# Mutating a minibinder against a Lacticaseibacillus DUF2383 protein

The target is a DUF2383 domain-containing protein from Lacticaseibacillus: MIMAKMNKTQMKLMHYAQLINLIMDDTEAEQDQMSPKFDALKQALLDGTMGEFDTDTYAKTIASFQDGTDHYAGMLEKLQAAKVPAKLMGNHKLLTQAFADFQKGCQDMVDSLHDSPAQFDESAFSMAEADQDAASSRLMKYIQKISAMMG

The starting design is a 64-residue minibinder: MSEELEKLMREVEEAAKKLGGSPWYWIFKLQKAAVAVLAAAGASDEEIREKLERWKRKYERRLQ

In silico complex, binder last:
């Protein structure tokens, strides 16, 4: 086929692929921005030094995590509003649910921090981390399935 | 994807693995899958190369 111009079906597939890539790029950017703060919290938890965590840094961490969590909520809205090629609708629904679960895990993690290091809820933090890990594994699974169906 | 892009993807993957820690490697695996979706939809080799070069620079900078 001579490719002078994409047809409507090809354009719909391209727009969908671009949305998936935008979401993953934004997810990468948020993870890059939050990782140092997450690592610092994780190290303090492992070392038993959370009670000595700098309160100003802790407050900035809460704000950063809440901003990232809100950005993920906006990304979820984009997934929910997506124009999805018919053959991908099933896997897209599962992908969207996995992203919703990931976003909820992020909010649960923010909530586990409360207002100060003295209020840090270790059990809730660890559960939120586990929930995020499980959701990210499902994200991987469904993006891979979508890729296989397109190829 | 061309053989050139597949080689570049392997280089980026190796850099991501060297950073260690779950967040760096699982994020790259998500990105790799997302690029495969973009390639399957007909994205140009140049667009894909631009993404791979950006990731390569990011991961190499963090290895320093």

The site is mostly helical. It combines a nonpolar stretch, including target M14, A17, M24, L139, M140, I143 and M150, with the acidic target residues D25, E28 and D32. The binder lays helix 2 along the site, while helix 3 faces the acids.

None of these binders has been made or tested, so every structure and outcome is a prediction. Each round mutates the best design so far, called the working design.

## Round 1: K58E

The K58E variant, altered in helix 3, is compared with the starting design, and its predicted binding is far worse. Binder K58 forms salt bridges with target E28 and D32, whereas the glutamate variant cannot be placed reliably on the target. A negative charge probably repels both acids. The lysine stays.

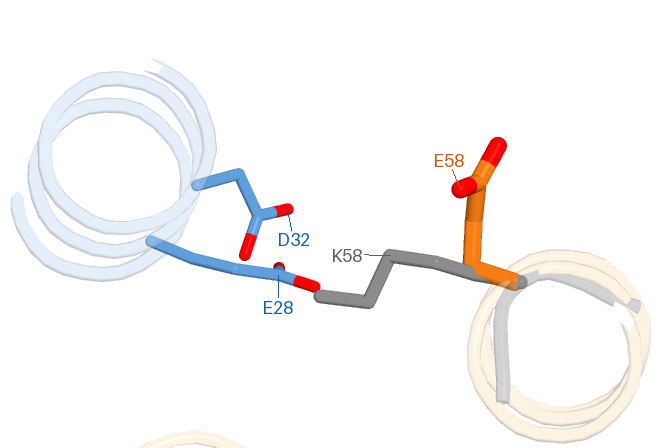
K58E overlaid on the earlier design's pose near target E28 and D32, with the old side chain gray, the new one orange and target residues blue. In every panel, a dashed line is a polar contact in that particular model; the text counts only contacts that most of the models share.

## Round 2: W26K

Against the target, the helix 2 variant W26K is predicted to perform better than the working design. The tryptophan rests against target F102 and S136, while the lysine forms a salt bridge with target D133. That charge pair seems to outweigh both the lost packing and two lost links, binder R54 to target D25 and binder W55 to target E28. W26K is carried forward.

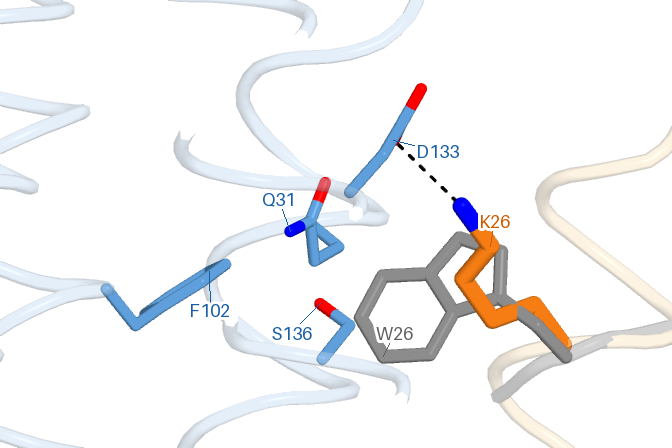
W26K with target Q31, F102, D133 and S136.

## Round 3: I27L

With I27L in helix 2, the modelled association seems to deteriorate. Isoleucine touches target E28 and Q31, but leucine keeps only E28. Binder W24, Q31 and A34 also lose packing, although binder R54 and W55 gain polar contacts. The two side chains are the same size, so the position of the branch probably matters. The isoleucine stays.

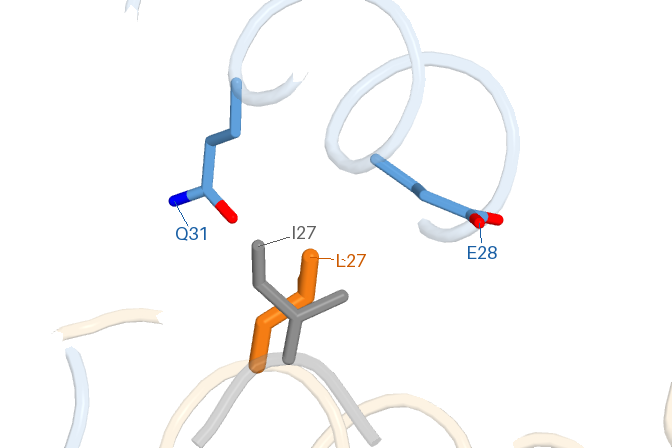
I27L with target E28 and Q31.

## Round 4: A33F

For A33F, also in helix 2, the predicted strength of binding shrinks sharply. Alanine sits against target I143, and phenylalanine reaches target Q144 as well, while binder W24 loses touch with target D32. The ring may be too bulky for the helix to settle well, though the contacts alone do not explain so large a drop. The mutation is discarded.

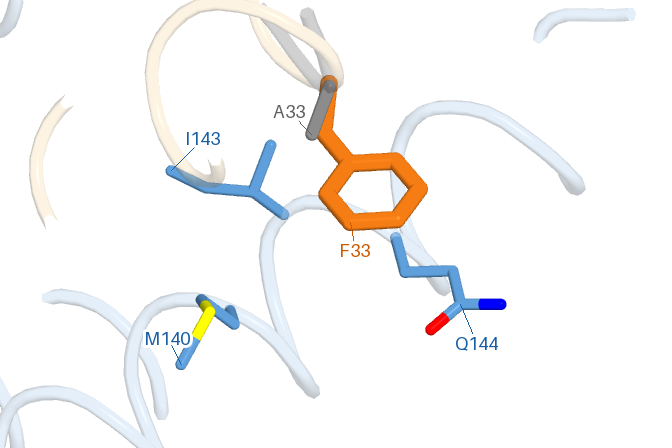
A33F with target M140, I143 and Q144.

## Round 5: A34L

A34L is flagged for a possible large loss of predicted affinity. Binder A34, on helix 2, nestles against target N21 and M24, and its backbone hydrogen-bonds to that asparagine. With leucine, no dependable bound arrangement emerges. Such a close approach likely leaves room only for a small side chain, and the alanine is kept.

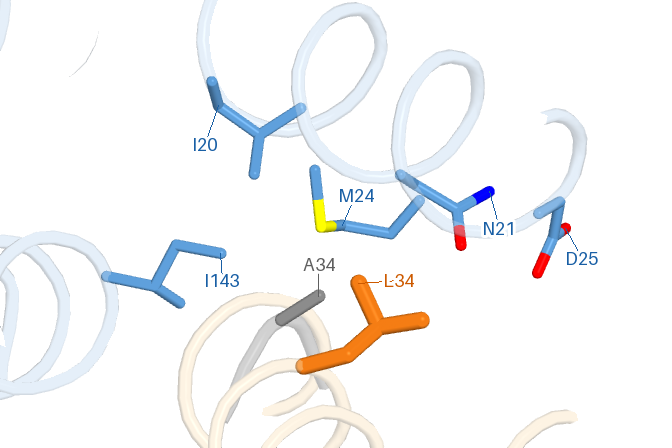
A34L with target I20, N21, M24, D25 and I143.

## Round 6: L30V

Swapping in L30V is expected to leave a weaker binder. From helix 2, leucine reaches a hydrophobic cluster of target M24, L139 and M140. The shorter valine keeps both methionines but misses L139. New polar contacts elsewhere apparently cannot make up for the poorer filling, so the leucine remains.

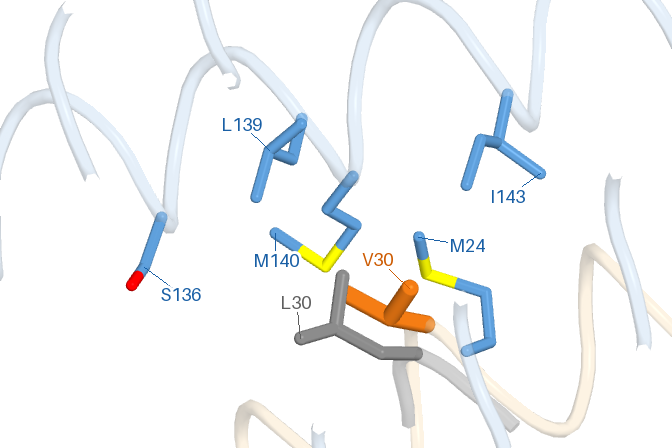
L30V with target M24, S136, L139, M140 and I143.

## Round 7: A41I

Set against the working design, A41I is predicted to bind far worse. Binder A41, late in helix 2, lies against target M14, and the isoleucine variant has no convincing placement on the target. The surroundings are nonpolar, so the likelier problem is bulk. The mutation is dropped.

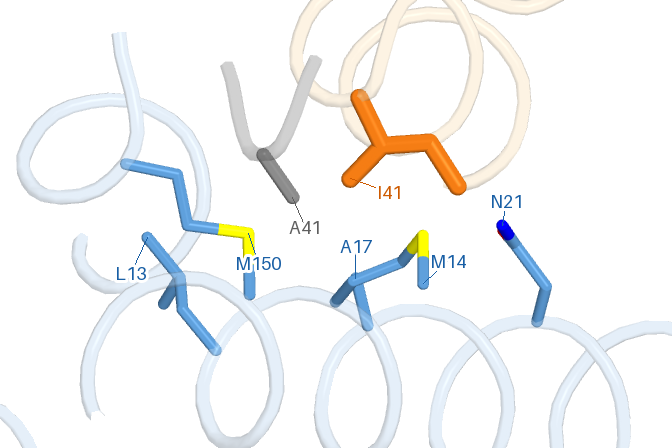
A41I with target L13, M14, A17, N21 and M150.

## Round 8: Q31K

The helix 2 variant Q31K is predicted to perform far better than the working design. At this stage, binder Q31 hydrogen-bonds to target D25 and leans on target E28. Lysine lies along target M24 and E28 and forms a salt bridge with the latter. Its hydrocarbon stem and charged tip plausibly suit this border between nonpolar and acidic surface.

Other shifts may contribute: binder I27 trades target Q31 for T27, binder A34 picks up target I20, and binder Y59 hydrogen-bonds to target E28. Q31K joins W26K in the working design.

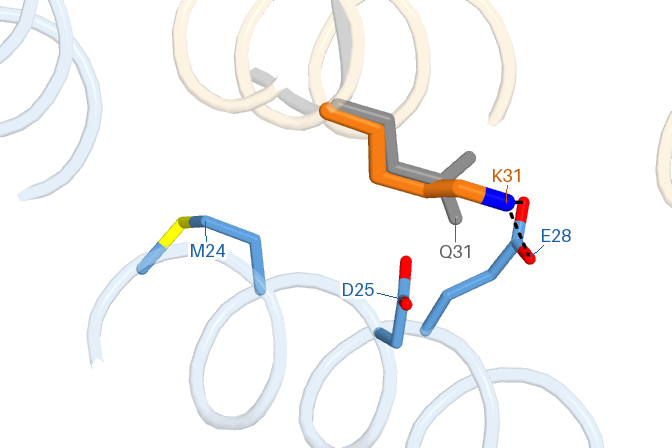
Binder Q31K with target M24, D25 and E28.

## Round 9: K29L

With K29L in helix 2, the computed association seems to hold. Lysine and leucine both only graze target M140, so a more hydrophobic residue presumably has little surface to bury. The working design keeps K29.

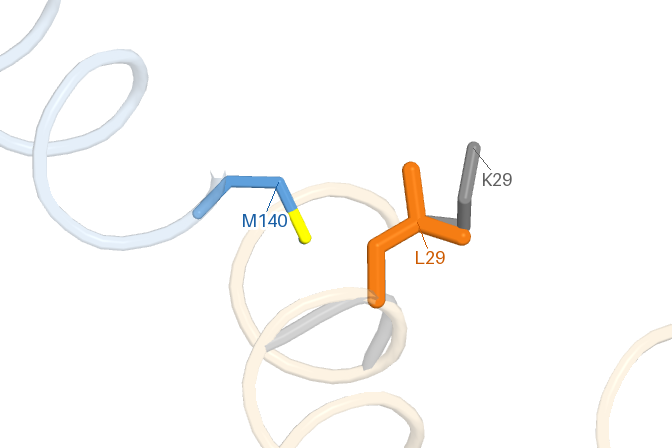
K29L with target M140.

## Round 10: K58R

For K58R, the predicted strength of binding shrinks. Arginine preserves the salt bridges from helix 3 to target E28 and D32 and adds contact with target A29. These contacts do not explain the loss, though its broader charged group may fit less comfortably between the acids. The lysine stays.

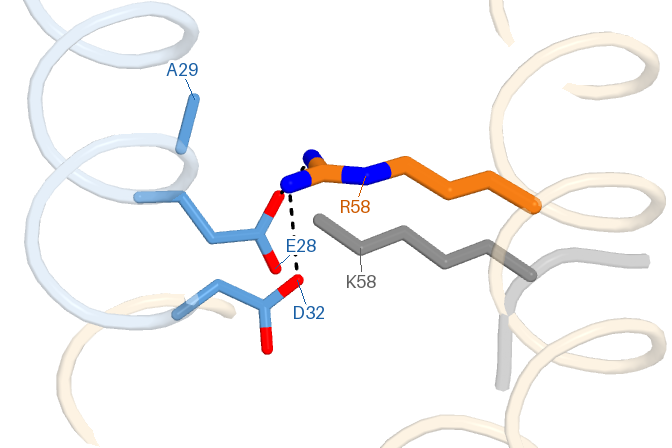
K58R with target E28, A29 and D32.

## Round 11: K26R

K26R registers as possibly neutral for predicted affinity. Arginine retains the salt bridge from helix 2 to target D133 and also touches target S136. Together with round 2, this suggests that positive charge counts for more here than packing. The working design continues with K26.

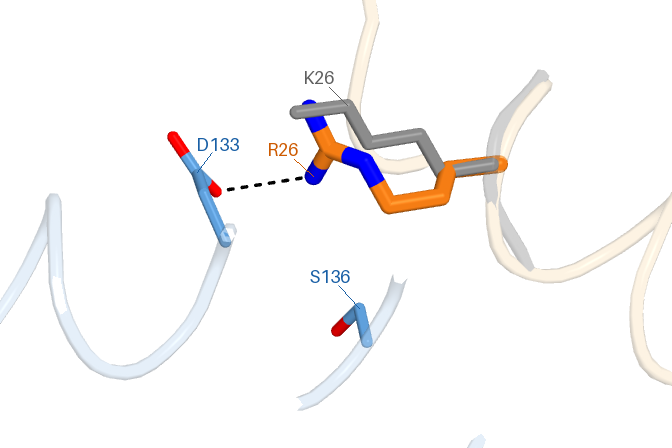
K26R with target D133 and S136.

## Round 12: P23R

Swapping in P23R is expected to make a stronger binder. Proline, near the start of helix 2, only brushes target Q31, whereas arginine reaches target F38. Its long stem and flat, charged end are both suited to lying against an aromatic ring, which may explain the gain. P23R is carried forward.

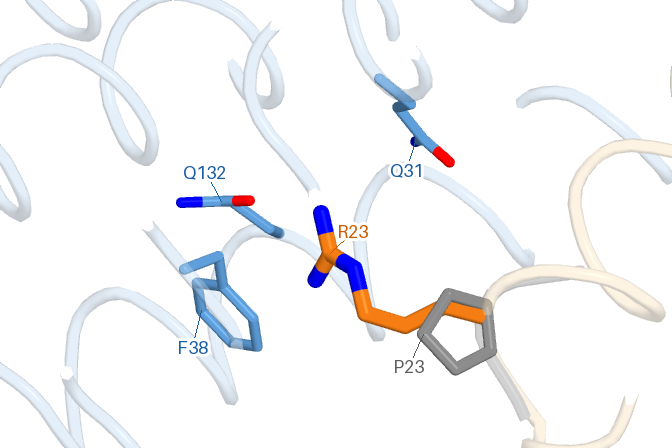
P23R with target Q31, F38 and Q132.

## Round 13: I27L

I27L is now compared with a working design that carries R23 and K31, and its predicted binding is worse. Isoleucine contacts target T27 and E28, while leucine shifts to target E28 and Q31. Binder R23 and K31 gain contacts, but the result echoes round 3 and again suggests a preference for isoleucine's shape. The mutation is left out.

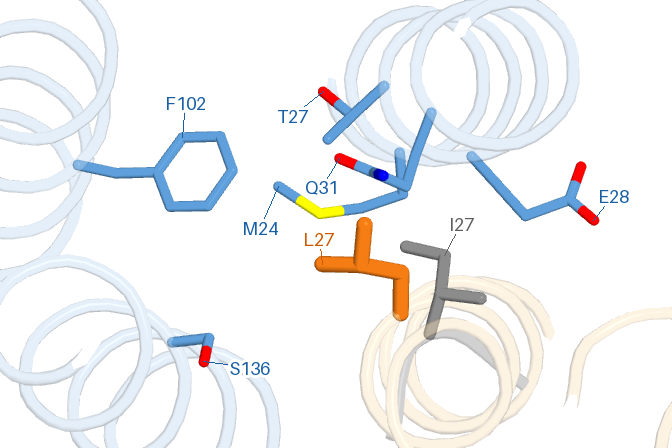
I27L with nearby target residues including M24, T27, E28 and Q31.

## Round 14: I48L

The helix 3 variant I48L is predicted to perform on par with the working design. Neither side chain has lasting contact with the target. Binder K31 gains a salt bridge to target D25 and binder R62 loses packing against target D32, with no evident net effect. Binder I48 stays.

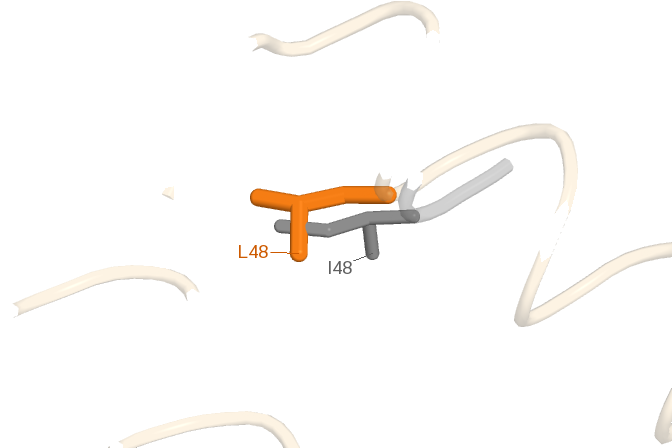
I48L, with no target residue near enough to draw.

## Round 15: K51R

With K51R in helix 3, the modelled association appears unchanged. Both residues rest against target N21 and form a salt bridge with target D25, so either seems able to do the job. New backbone hydrogen bonds involving binder R23 and V35 bring no clear benefit, and the lysine is retained.

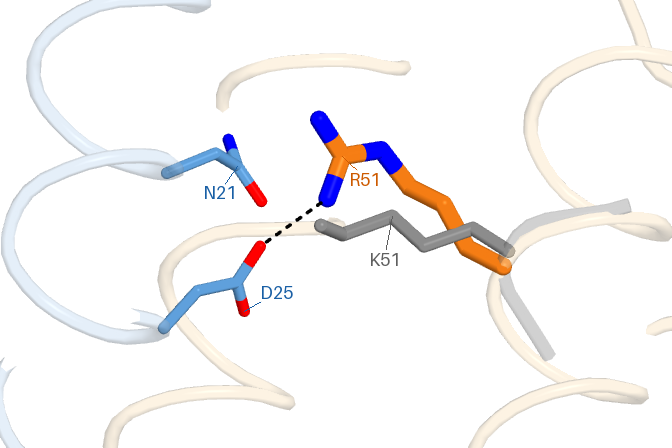
K51R with target N21 and D25.

## Round 16: L8I

For L8I in helix 1, the predicted strength of binding persists. Neither residue engages the target steadily. Elsewhere, binder R23 gains polar contacts with target S35 and D39, and binder K31 with target D25, while binder L38 loses target Q18. Extra contacts evidently need not improve a prediction. The leucine stays.

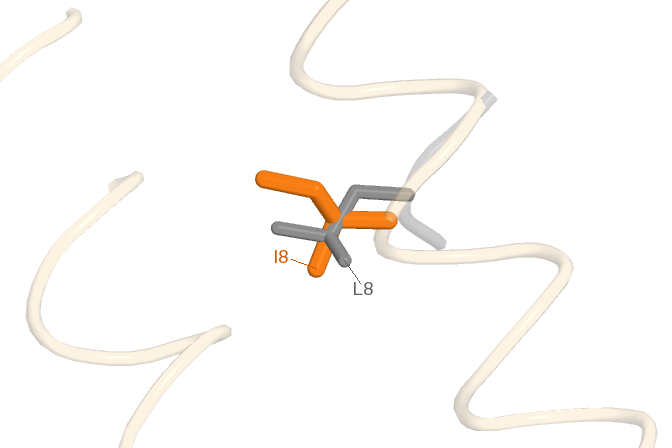
L8I, with no target residue close enough to show.

## Round 17: A41L

A41L is flagged for a possible steep fall in predicted affinity. Leucine exchanges alanine's contact with target M14 for target L13, A17 and M150. Farther back along helix 2, binder W24, I27 and A34 all lose contacts. As with isoleucine in round 7, bulk is the likely cause, perhaps levering the helix out of its seat. The alanine remains.

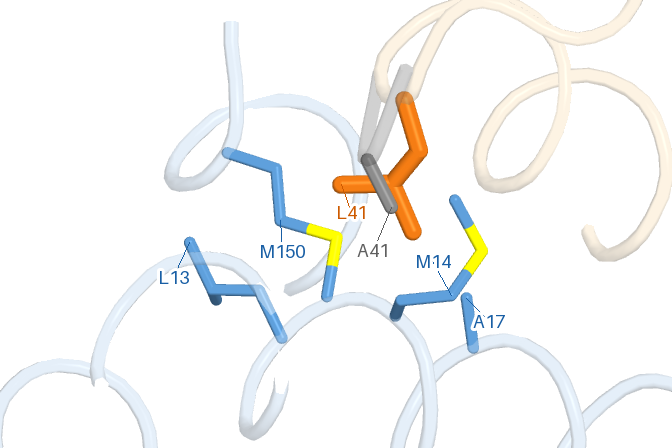
A41L with target L13, M14, A17 and M150.

## Round 18: G21S

Swapping in G21S is expected to leave an equally good binder. This position lies in a binder loop, where neither glycine nor serine makes sustained contact with the target, which probably explains the tolerance. The glycine is kept.

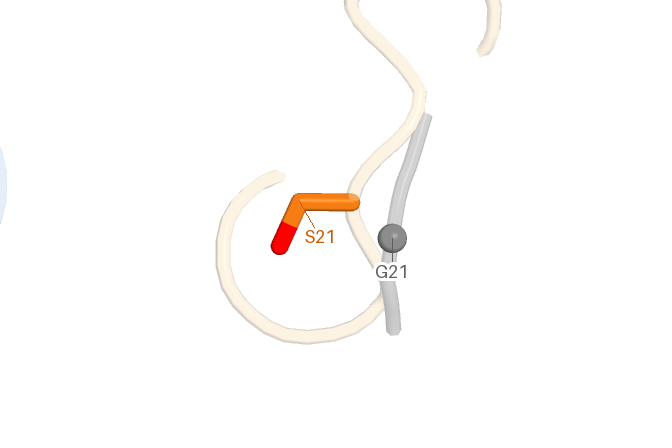
G21S, with no target residue within drawing range.

## The final design

The best design overall carries P23R, W26K and Q31K: MSEELEKLMREVEEAAKKLGGSRWYKIFKLKKAAVAVLAAAGASDEEIREKLERWKRKYERRLQ

It is predicted to bind far better than the starting design, and its interface is modelled with confidence.

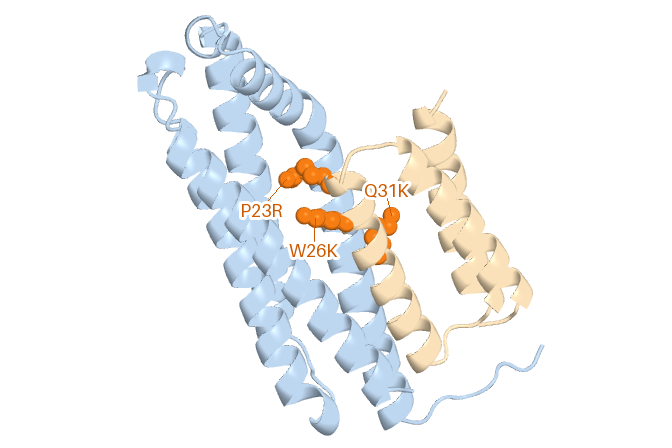
The final complex, with the target pale blue, the binder pale orange and the side chains that differ from the start as orange spheres.

## What this target wants

The predictions favor a closely fitted helix 2. Binder L30 reaches into target M24, L139 and M140, and binder I27 fits against target T27 and E28. Binder V37, L38 and A40 extend the packing, though they were never varied. Alanine is favored at binder positions 33, 34 and 41, where every larger residue tried does far worse.

Around that core, the predictions favor long, positively charged side chains with a partner in reach. Lysine or arginine serves at binder position 26, facing target D133, and at binder position 51, facing target D25. Binder K31 pairs with target E28, binder K58 with target E28 and D32, and binder R23 lies against target F38.

The changes to avoid in the binder are bulk at positions 33, 34 and 41, valine at 30, leucine at 27, and arginine or especially glutamate at 58. The substitutions tried at binder positions 8, 21, 29 and 48, which have little or no target contact, leave predicted binding about the same.